Interviewer: The target is a DUF5666 domain-containing protein from Nitrospirota. Its sequence: MMRRLFGILFFLVLFSPVSWAHEGSAHIMGTVTEIAADHVVVQTTDAKTVTIKTTAKTSYRTTKEASSRDALKVGHRVVAEVTKDATGMTASELRFSSVPPKPGAH
The starting binder, our first parent sequence: SEEEERELIDIVLELWNEYPDDEEFLRVMARLMDEVESPRILRRLLEILRQNFPNNPELIREFERRVRRRLRQ
Every structure here, and every statement about binding, is a computer's prediction and not a measurement. Take p.Arg6Gln, in the binder's helix 1. What does Arg6 touch, and what does the substitution do to the interaction?

Designer: Arg6 lies against the target's Arg95 and hydrogen-bonds to it through its backbone, with like charge close by on the target's Arg61 and Arg95. The prediction shows nothing notable; the interaction holds, and the parent sequence stays as it is. Gln6 still rests on Arg95 and hydrogen-bonds to it. Relief from the like charge may be offset by contacts lost elsewhere: the binder's Asn17 leaves Pro101, and its Glu18 loses a salt bridge with Lys102.

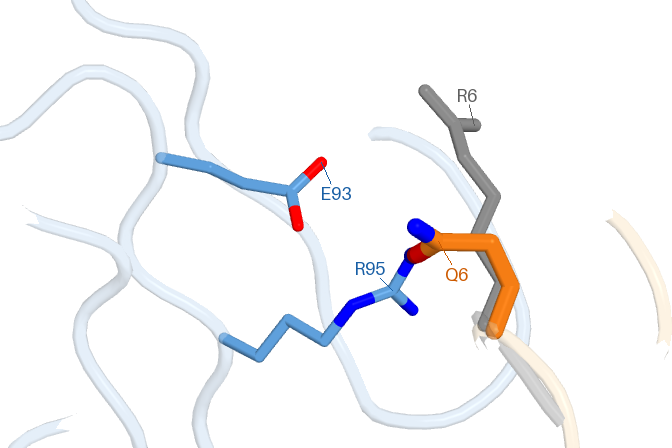
Close-up of p.Arg6Gln, with the old side chain in gray, the new one in orange, and the target's Glu93 and Arg95 in blue. In every panel, a dashed line is a polar contact in that particular model; only those that persist from model to model count as bonds in the text.

Interviewer: The next round pairs p.Leu13Pro with p.Pro20Asp. What do the old residues do, and is the pair predicted to improve, impair or maintain binding?

Designer: Leu13, in helix 1, nestles among the target's Thr63, Arg77, Val79, Arg95, Phe96 and Ser97. Pro20, in the loop after that helix, gives a backbone hydrogen bond to Arg77 and rests on Lys102. The pair is predicted to impair binding, by a large margin, and is dropped. The model finds no reliable placement, so there are no new contacts to read. Proline tends to break helices, which may be the trouble, but the two substitutions aren't separated.

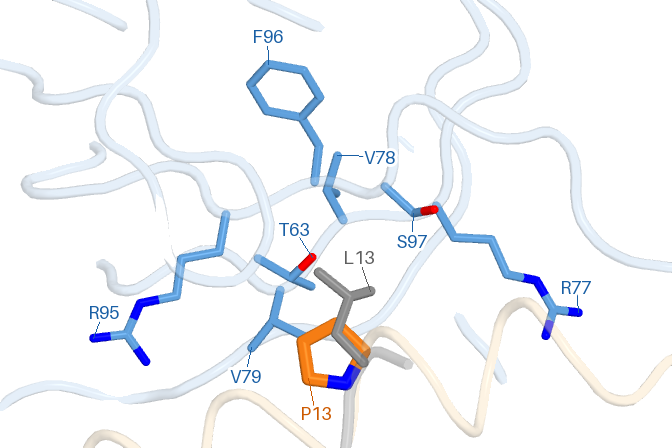
Close-up of p.Leu13Pro, with the target's Thr63, Arg77, Val78, Val79, Arg95, Phe96 and Ser97.

Interviewer: Now p.Arg6Ala with p.Asp10Glu, both in helix 1. Would you expect them to loosen this binder's hold on the target?

Designer: Arg6 has the Arg95 contacts already described. Asp10 sits against the target's Thr63, and its side chain hydrogen-bonds to the backbone of Lys64. Yes, the hold is predicted to loosen, and severely; the parent sequence is unchanged. Again the binder has no trustworthy position. Alanine offers no polar side chain to engage Arg95, which may matter, though glutamate could equally be at fault.

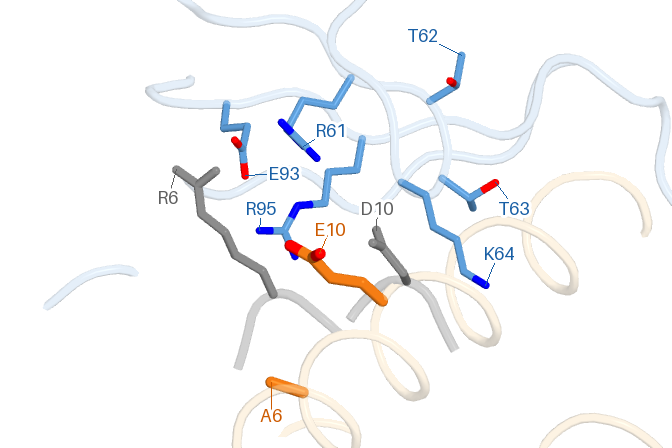
Close-up of p.Arg6Ala and p.Asp10Glu, with the target's Arg61, Thr62, Thr63, Lys64, Glu93 and Arg95.

Interviewer: p.Trp16Glu stands alone in its round. Would it disrupt binding to the target?

Designer: Trp16, further along helix 1, covers the target's Met29, Gly30, Thr45 and Arg77, and its backbone hydrogen-bonds to Arg77. Yes, binding is predicted to be badly disrupted, so tryptophan stays. The modelled complex loses its defined arrangement. The likely reason is that a charged, non-aromatic side chain can't replace the broad ring beside Met29.

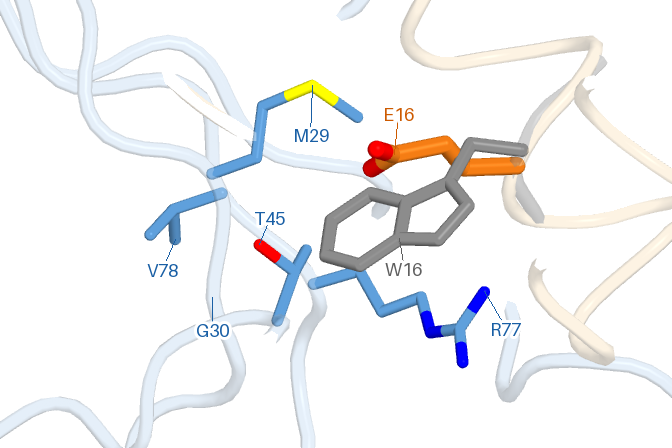
Close-up of p.Trp16Glu, with the target's Met29, Gly30, Thr45, Arg77 and Val78.

Interviewer: If p.Glu18Gln were made, would you call the result a stronger or weaker binder?

Designer: Glu18, near the end of helix 1, rests on the target's Lys102 and forms a salt bridge with it. The prediction says neither; it is comparable to before, and the substitution isn't kept. Gln18 only grazes Lys102 and Ala105, and Arg6 is no longer close to Arg61. Losing the opposite charge seems to cost little, which suggests that this salt bridge is not essential.

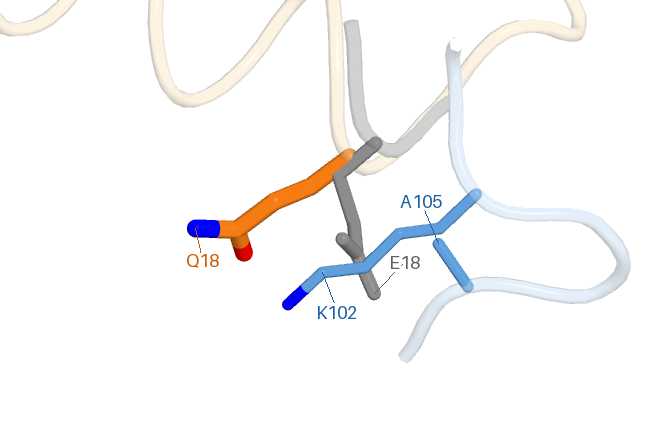
Close-up of p.Glu18Gln, with the target's Lys102 and Ala105.

Interviewer: p.Leu13Tyr comes with p.Glu14Leu. Does the pair weaken binding?

Designer: Leu13 has the broad set of contacts given earlier, and its neighbor Glu14 rests on the target's Thr63. Yes, it does, by a wide predicted margin, and both old residues remain. No dependable pose emerges. Tyrosine is bulkier than leucine and may not fit the same space, but the loss could also come from position 14.

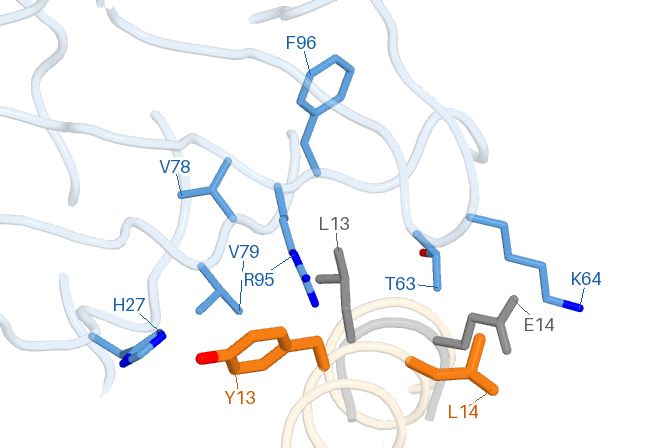
Close-up of p.Leu13Tyr and p.Glu14Leu, with the target's His27, Thr63, Lys64, Val78, Val79, Arg95 and Phe96.

Interviewer: p.Asp10Asn is tried by itself. What does it do to the interaction with the target?

Designer: Asp10 touches Thr63 and hydrogen-bonds to the backbone of Lys64. Nothing notable is predicted; the interaction holds, and the parent sequence keeps aspartate. Asn10 stays on Thr63, now hydrogen-bonding to that residue's backbone, while the binder's Asn52 loses its contact with Ile28. Asparagine is similar in size and still polar, which probably explains the even result.

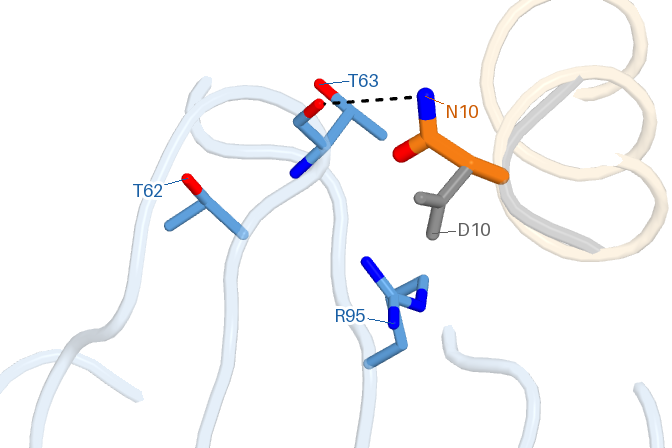
Close-up of p.Asp10Asn, with the target's Thr62, Thr63 and Arg95.

Interviewer: Next, p.Trp16Phe with p.Asn17Asp. What is the predicted effect on binding: better, worse or maintained?

Designer: Trp16 has the Met29, Gly30, Thr45 and Arg77 contacts. Asn17's side chain hydrogen-bonds to Ser97 and to the backbone of Val99 and Pro100; the residue also rests on Pro101 and shares a backbone-to-backbone bond with Lys102. The pair is predicted to improve binding, and both substitutions enter the parent sequence. The pose shifts. Phe16 keeps all of tryptophan's contacts, while Asp17 keeps only Ser97. Leu13 loses Arg77, and Glu18 its salt bridge. An aromatic ring evidently still suits position 16, but the contacts don't explain the predicted gain or say which substitution earns it.

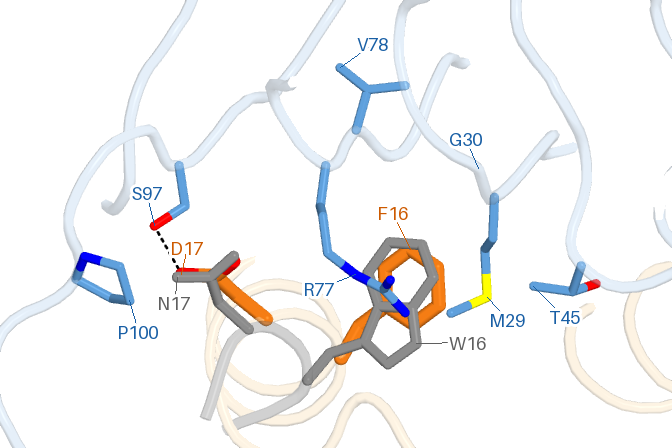
Close-up of p.Trp16Phe and p.Asn17Asp, with the target's Met29, Gly30, Thr45, Arg77, Val78, Ser97 and Pro100.

Interviewer: On that new parent sequence, would you expect p.Pro20Asp and p.Asn55Gly to loosen the hold?

Designer: Both old residues are in loops and make only glancing contact, Pro20 with the target's Arg77 and Asn55 with its Asp46. No, the predicted hold is unchanged, and neither substitution is adopted. The pose moves somewhat, Asp20 brushes Arg77 and Lys102, and Gly55 has no lasting contact. Both positions seem to lie at the fringe, where little is at stake.

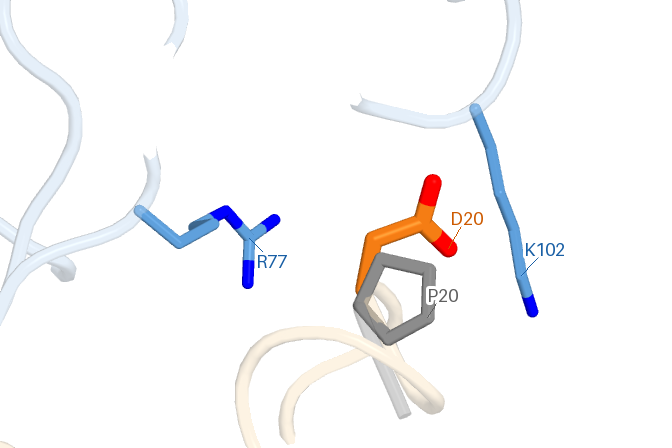
Close-up of p.Pro20Asp, with the target's Arg77 and Lys102.

Interviewer: Would p.Asp17Val and p.Asn55Arg together disrupt binding?

Designer: Asp17 rests on the target's Ser97 and hydrogen-bonds to it; Asn55 just reaches Asp46. Yes, binding is predicted to be worse, so the parent sequence stands. The binder adopts a different pose, with Val17 against Val78, Val79 and Phe96, and Arg55 skimming Thr44. Valine can't make a side-chain hydrogen bond to Ser97, a plausible cost, though Arg55 may contribute.

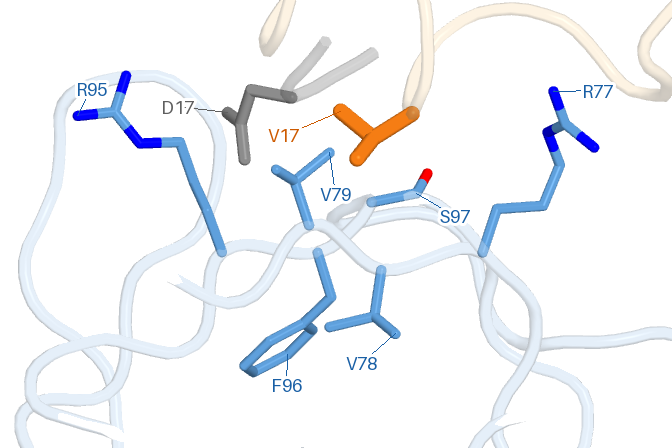
Close-up of p.Asp17Val, with the target's Arg77, Val78, Val79, Arg95, Phe96 and Ser97.

Interviewer: p.Arg6Ser now joins p.Asp10Asn. Is the result a stronger or weaker binder?

Designer: Arg6 still lies on Arg95, with a backbone hydrogen bond there and like charge near Arg61. Asp10 touches Thr63 and, in this parent sequence, forms a salt bridge with Arg95. Stronger, by prediction, and both substitutions are carried forward. Ser6 hydrogen-bonds to Arg95 through both backbone and side chain. Asn10 hydrogen-bonds to Arg95 and to the backbone of Thr63. Leu13 regains Arg77, and Glu14 gains a hydrogen bond to Thr63. Replacing a like charge with a small polar group may help, but the pair shares the credit.

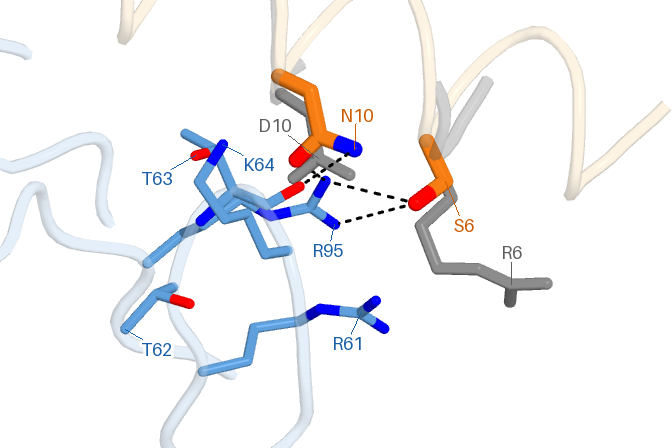
Close-up of p.Arg6Ser and p.Asp10Asn, with the target's Arg61, Thr62, Thr63, Lys64 and Arg95.

Interviewer: Moving to helix 3, does p.Arg44Phe with p.Gln51Leu weaken binding?

Designer: Arg44 has no steady contact with the target, while Gln51's side chain hydrogen-bonds to the backbone of His27. No, the pair is predicted to strengthen it, and both join the parent sequence. The pose shifts, Phe44 settles against His27, and so does Ile9 from helix 1. Leu51 lightly touches Ala26, His27 and Ile28. More nonpolar surface around His27 may outweigh the lost hydrogen bond, though the two effects aren't separated.

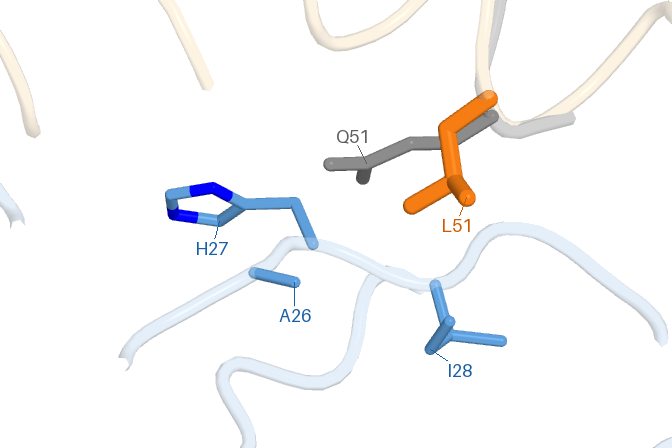
Close-up of p.Gln51Leu, with the target's Ala26, His27 and Ile28.

Interviewer: What do p.Ile41Gln and p.Phe44Leu do to the interaction?

Designer: Ile41 has no steady target contact; Phe44 rests on His27. Nothing notable is predicted; the interaction holds, and the parent sequence keeps both residues. The pose shifts, Gln41 remains without contact, Leu44 merely skims His27, and Ile9 leaves it. Leucine is nonpolar too, which may be enough at position 44.

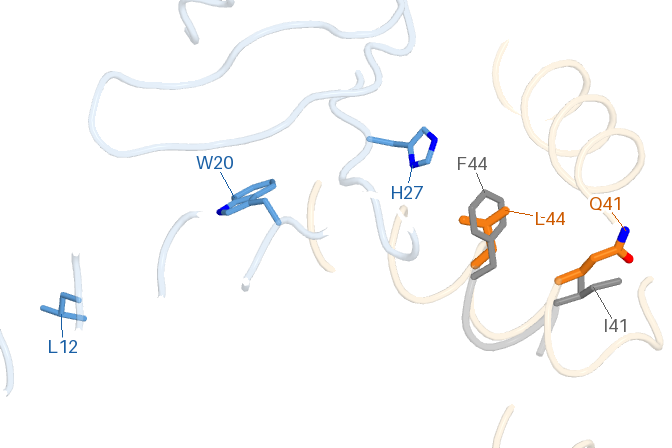
Close-up of p.Ile41Gln and p.Phe44Leu, with the target's Leu12, Trp20 and His27.

Interviewer: Estimate the effect of p.Pro20Ala with p.Asn52Leu.

Designer: Pro20 only brushes Arg77 and Lys102. Asn52, at the end of helix 3, does much more: its side chain hydrogen-bonds to the backbone of His27 and Met29, its own backbone bonds to Thr45, and it rests on Ile28 and Met29. The pair is predicted to impair binding, with a large loss, and is rejected. No credible pose remains. Leucine can't form those side-chain hydrogen bonds, the likelier cause, although alanine's part is untested.

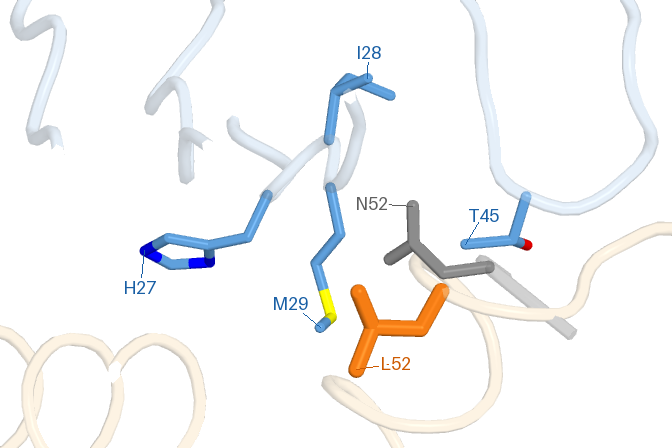
Close-up of p.Asn52Leu, with the target's His27, Ile28, Met29 and Thr45.

Interviewer: Would you expect p.Ser6Thr to loosen the hold?

Designer: Ser6 hydrogen-bonds to Arg95 through backbone and side chain. Yes, it is predicted to loosen greatly, so serine stays. Thr6 hardly meets Arg95, both hydrogen bonds vanish, the pose shifts, and Glu14 loses its bond to Thr63. Threonine is also polar, so its extra bulk may be what doesn't fit here.

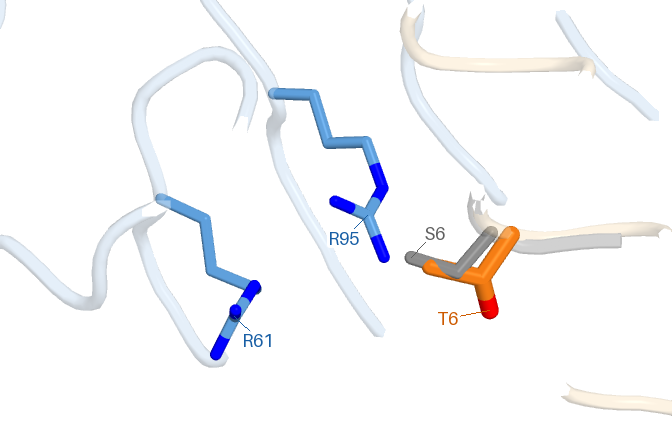
Close-up of p.Ser6Thr, with the target's Arg61 and Arg95.

Interviewer: Would p.Arg40His, in helix 3, disrupt binding?

Designer: Arg40 has no steady contact with the target. No, the substitution is predicted to enhance binding, and it enters the parent sequence. His40 rests on the target's Ser19. Its compact ring may suit this spot better than arginine's long, charged chain.

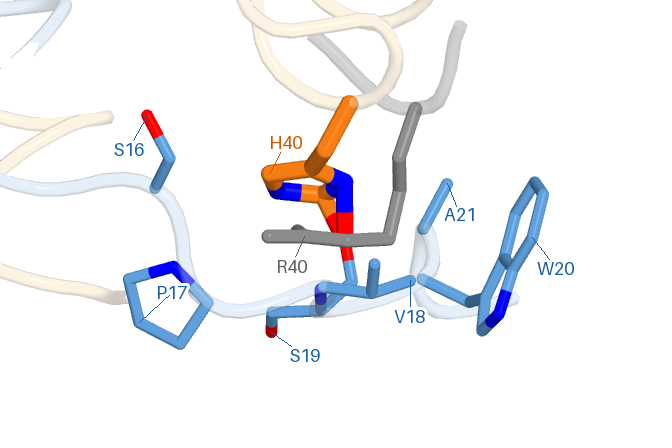
Close-up of p.Arg40His, with the target's Ser16, Pro17, Val18, Ser19, Trp20 and Ala21.

Interviewer: If p.Asp17Val and p.Pro20Asp were made, stronger or weaker?

Designer: Asp17 holds Ser97 by contact and hydrogen bond, and Pro20 grazes Arg77 and His106. Much weaker, by prediction, and the parent sequence is retained. The model can't place the binder with confidence. Losing the polar group that meets Ser97 is a likely cause, but the pair leaves it unproven.

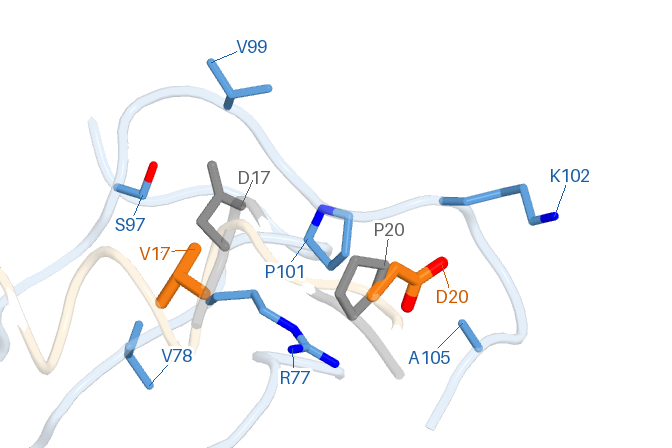
Close-up of p.Asp17Val and p.Pro20Asp, with the target's Arg77, Val78, Ser97, Val99, Pro101, Lys102 and Ala105.

Interviewer: Does p.Glu2Arg, at the start of helix 1, weaken binding?

Designer: Glu2 has no steady target contact. Yes, it does, according to the prediction, and glutamate stays. Arg2 just touches His22. The contacts don't explain the loss.

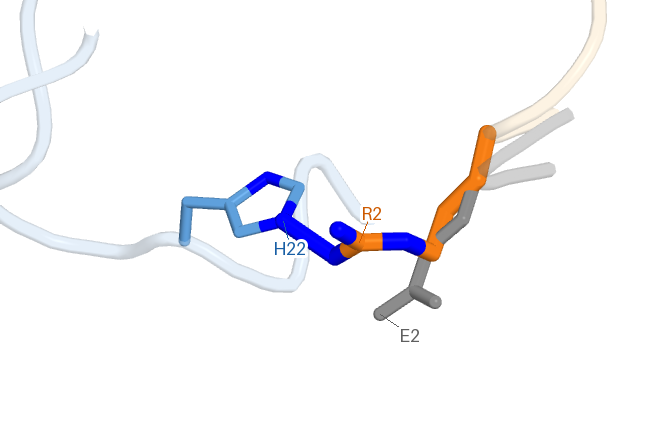
Close-up of p.Glu2Arg, with the target's His22.

Interviewer: Which design stands as the overall best?

Designer: The one carrying p.Arg6Ser, p.Asp10Asn, p.Trp16Phe, p.Asn17Asp, p.Arg40His, p.Arg44Phe and p.Gln51Leu, predicted to bind far better than the starting design: SEEEESELINIVLELFDEYPDDEEFLRVMARLMDEVESPHILRFLLEILRLNFPNNPELIREFERRVRRRLRQ

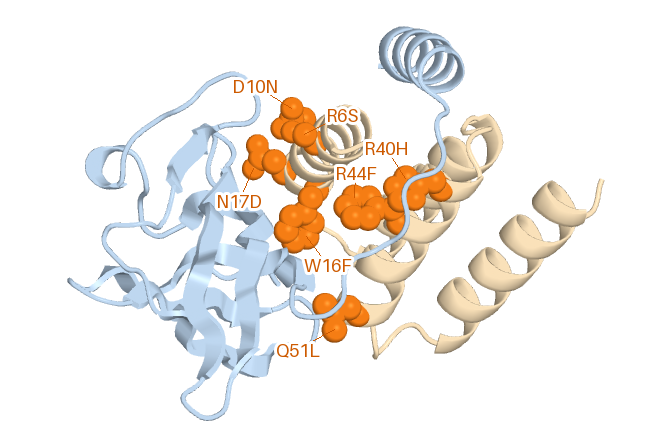
The whole final complex, with the target in pale blue, the binder in pale orange, and the side chains that differ from the start as orange spheres.

Interviewer: What does this target want from a binder?

Designer: The predictions favor a helix 1 that presents mixed chemistry. Position 16 wants an aromatic side chain against Met29 and Arg77; glutamate fares badly there. Leucine is the safe choice at 13, since both replacements come with heavy predicted losses, though always beside a second substitution. Position 6 favors a small polar residue facing Arg95: serine does well, glutamine is tolerated, and threonine is to be avoided. Position 10 accepts aspartate or asparagine near Thr63. Position 17 seems to need a polar group for Ser97, as valine appears in two losing pairs.

In helix 3, asparagine at 52 looks valuable for its hydrogen bonds to the backbone of His27 and Met29, though its replacement is tested only alongside another. Position 44 suits a nonpolar side chain near His27, and histidine at 40 is predicted to help beside Ser19. The salt bridge from position 18 to Lys102 appears dispensable. Avoid arginine at position 2, even though the contacts don't say why.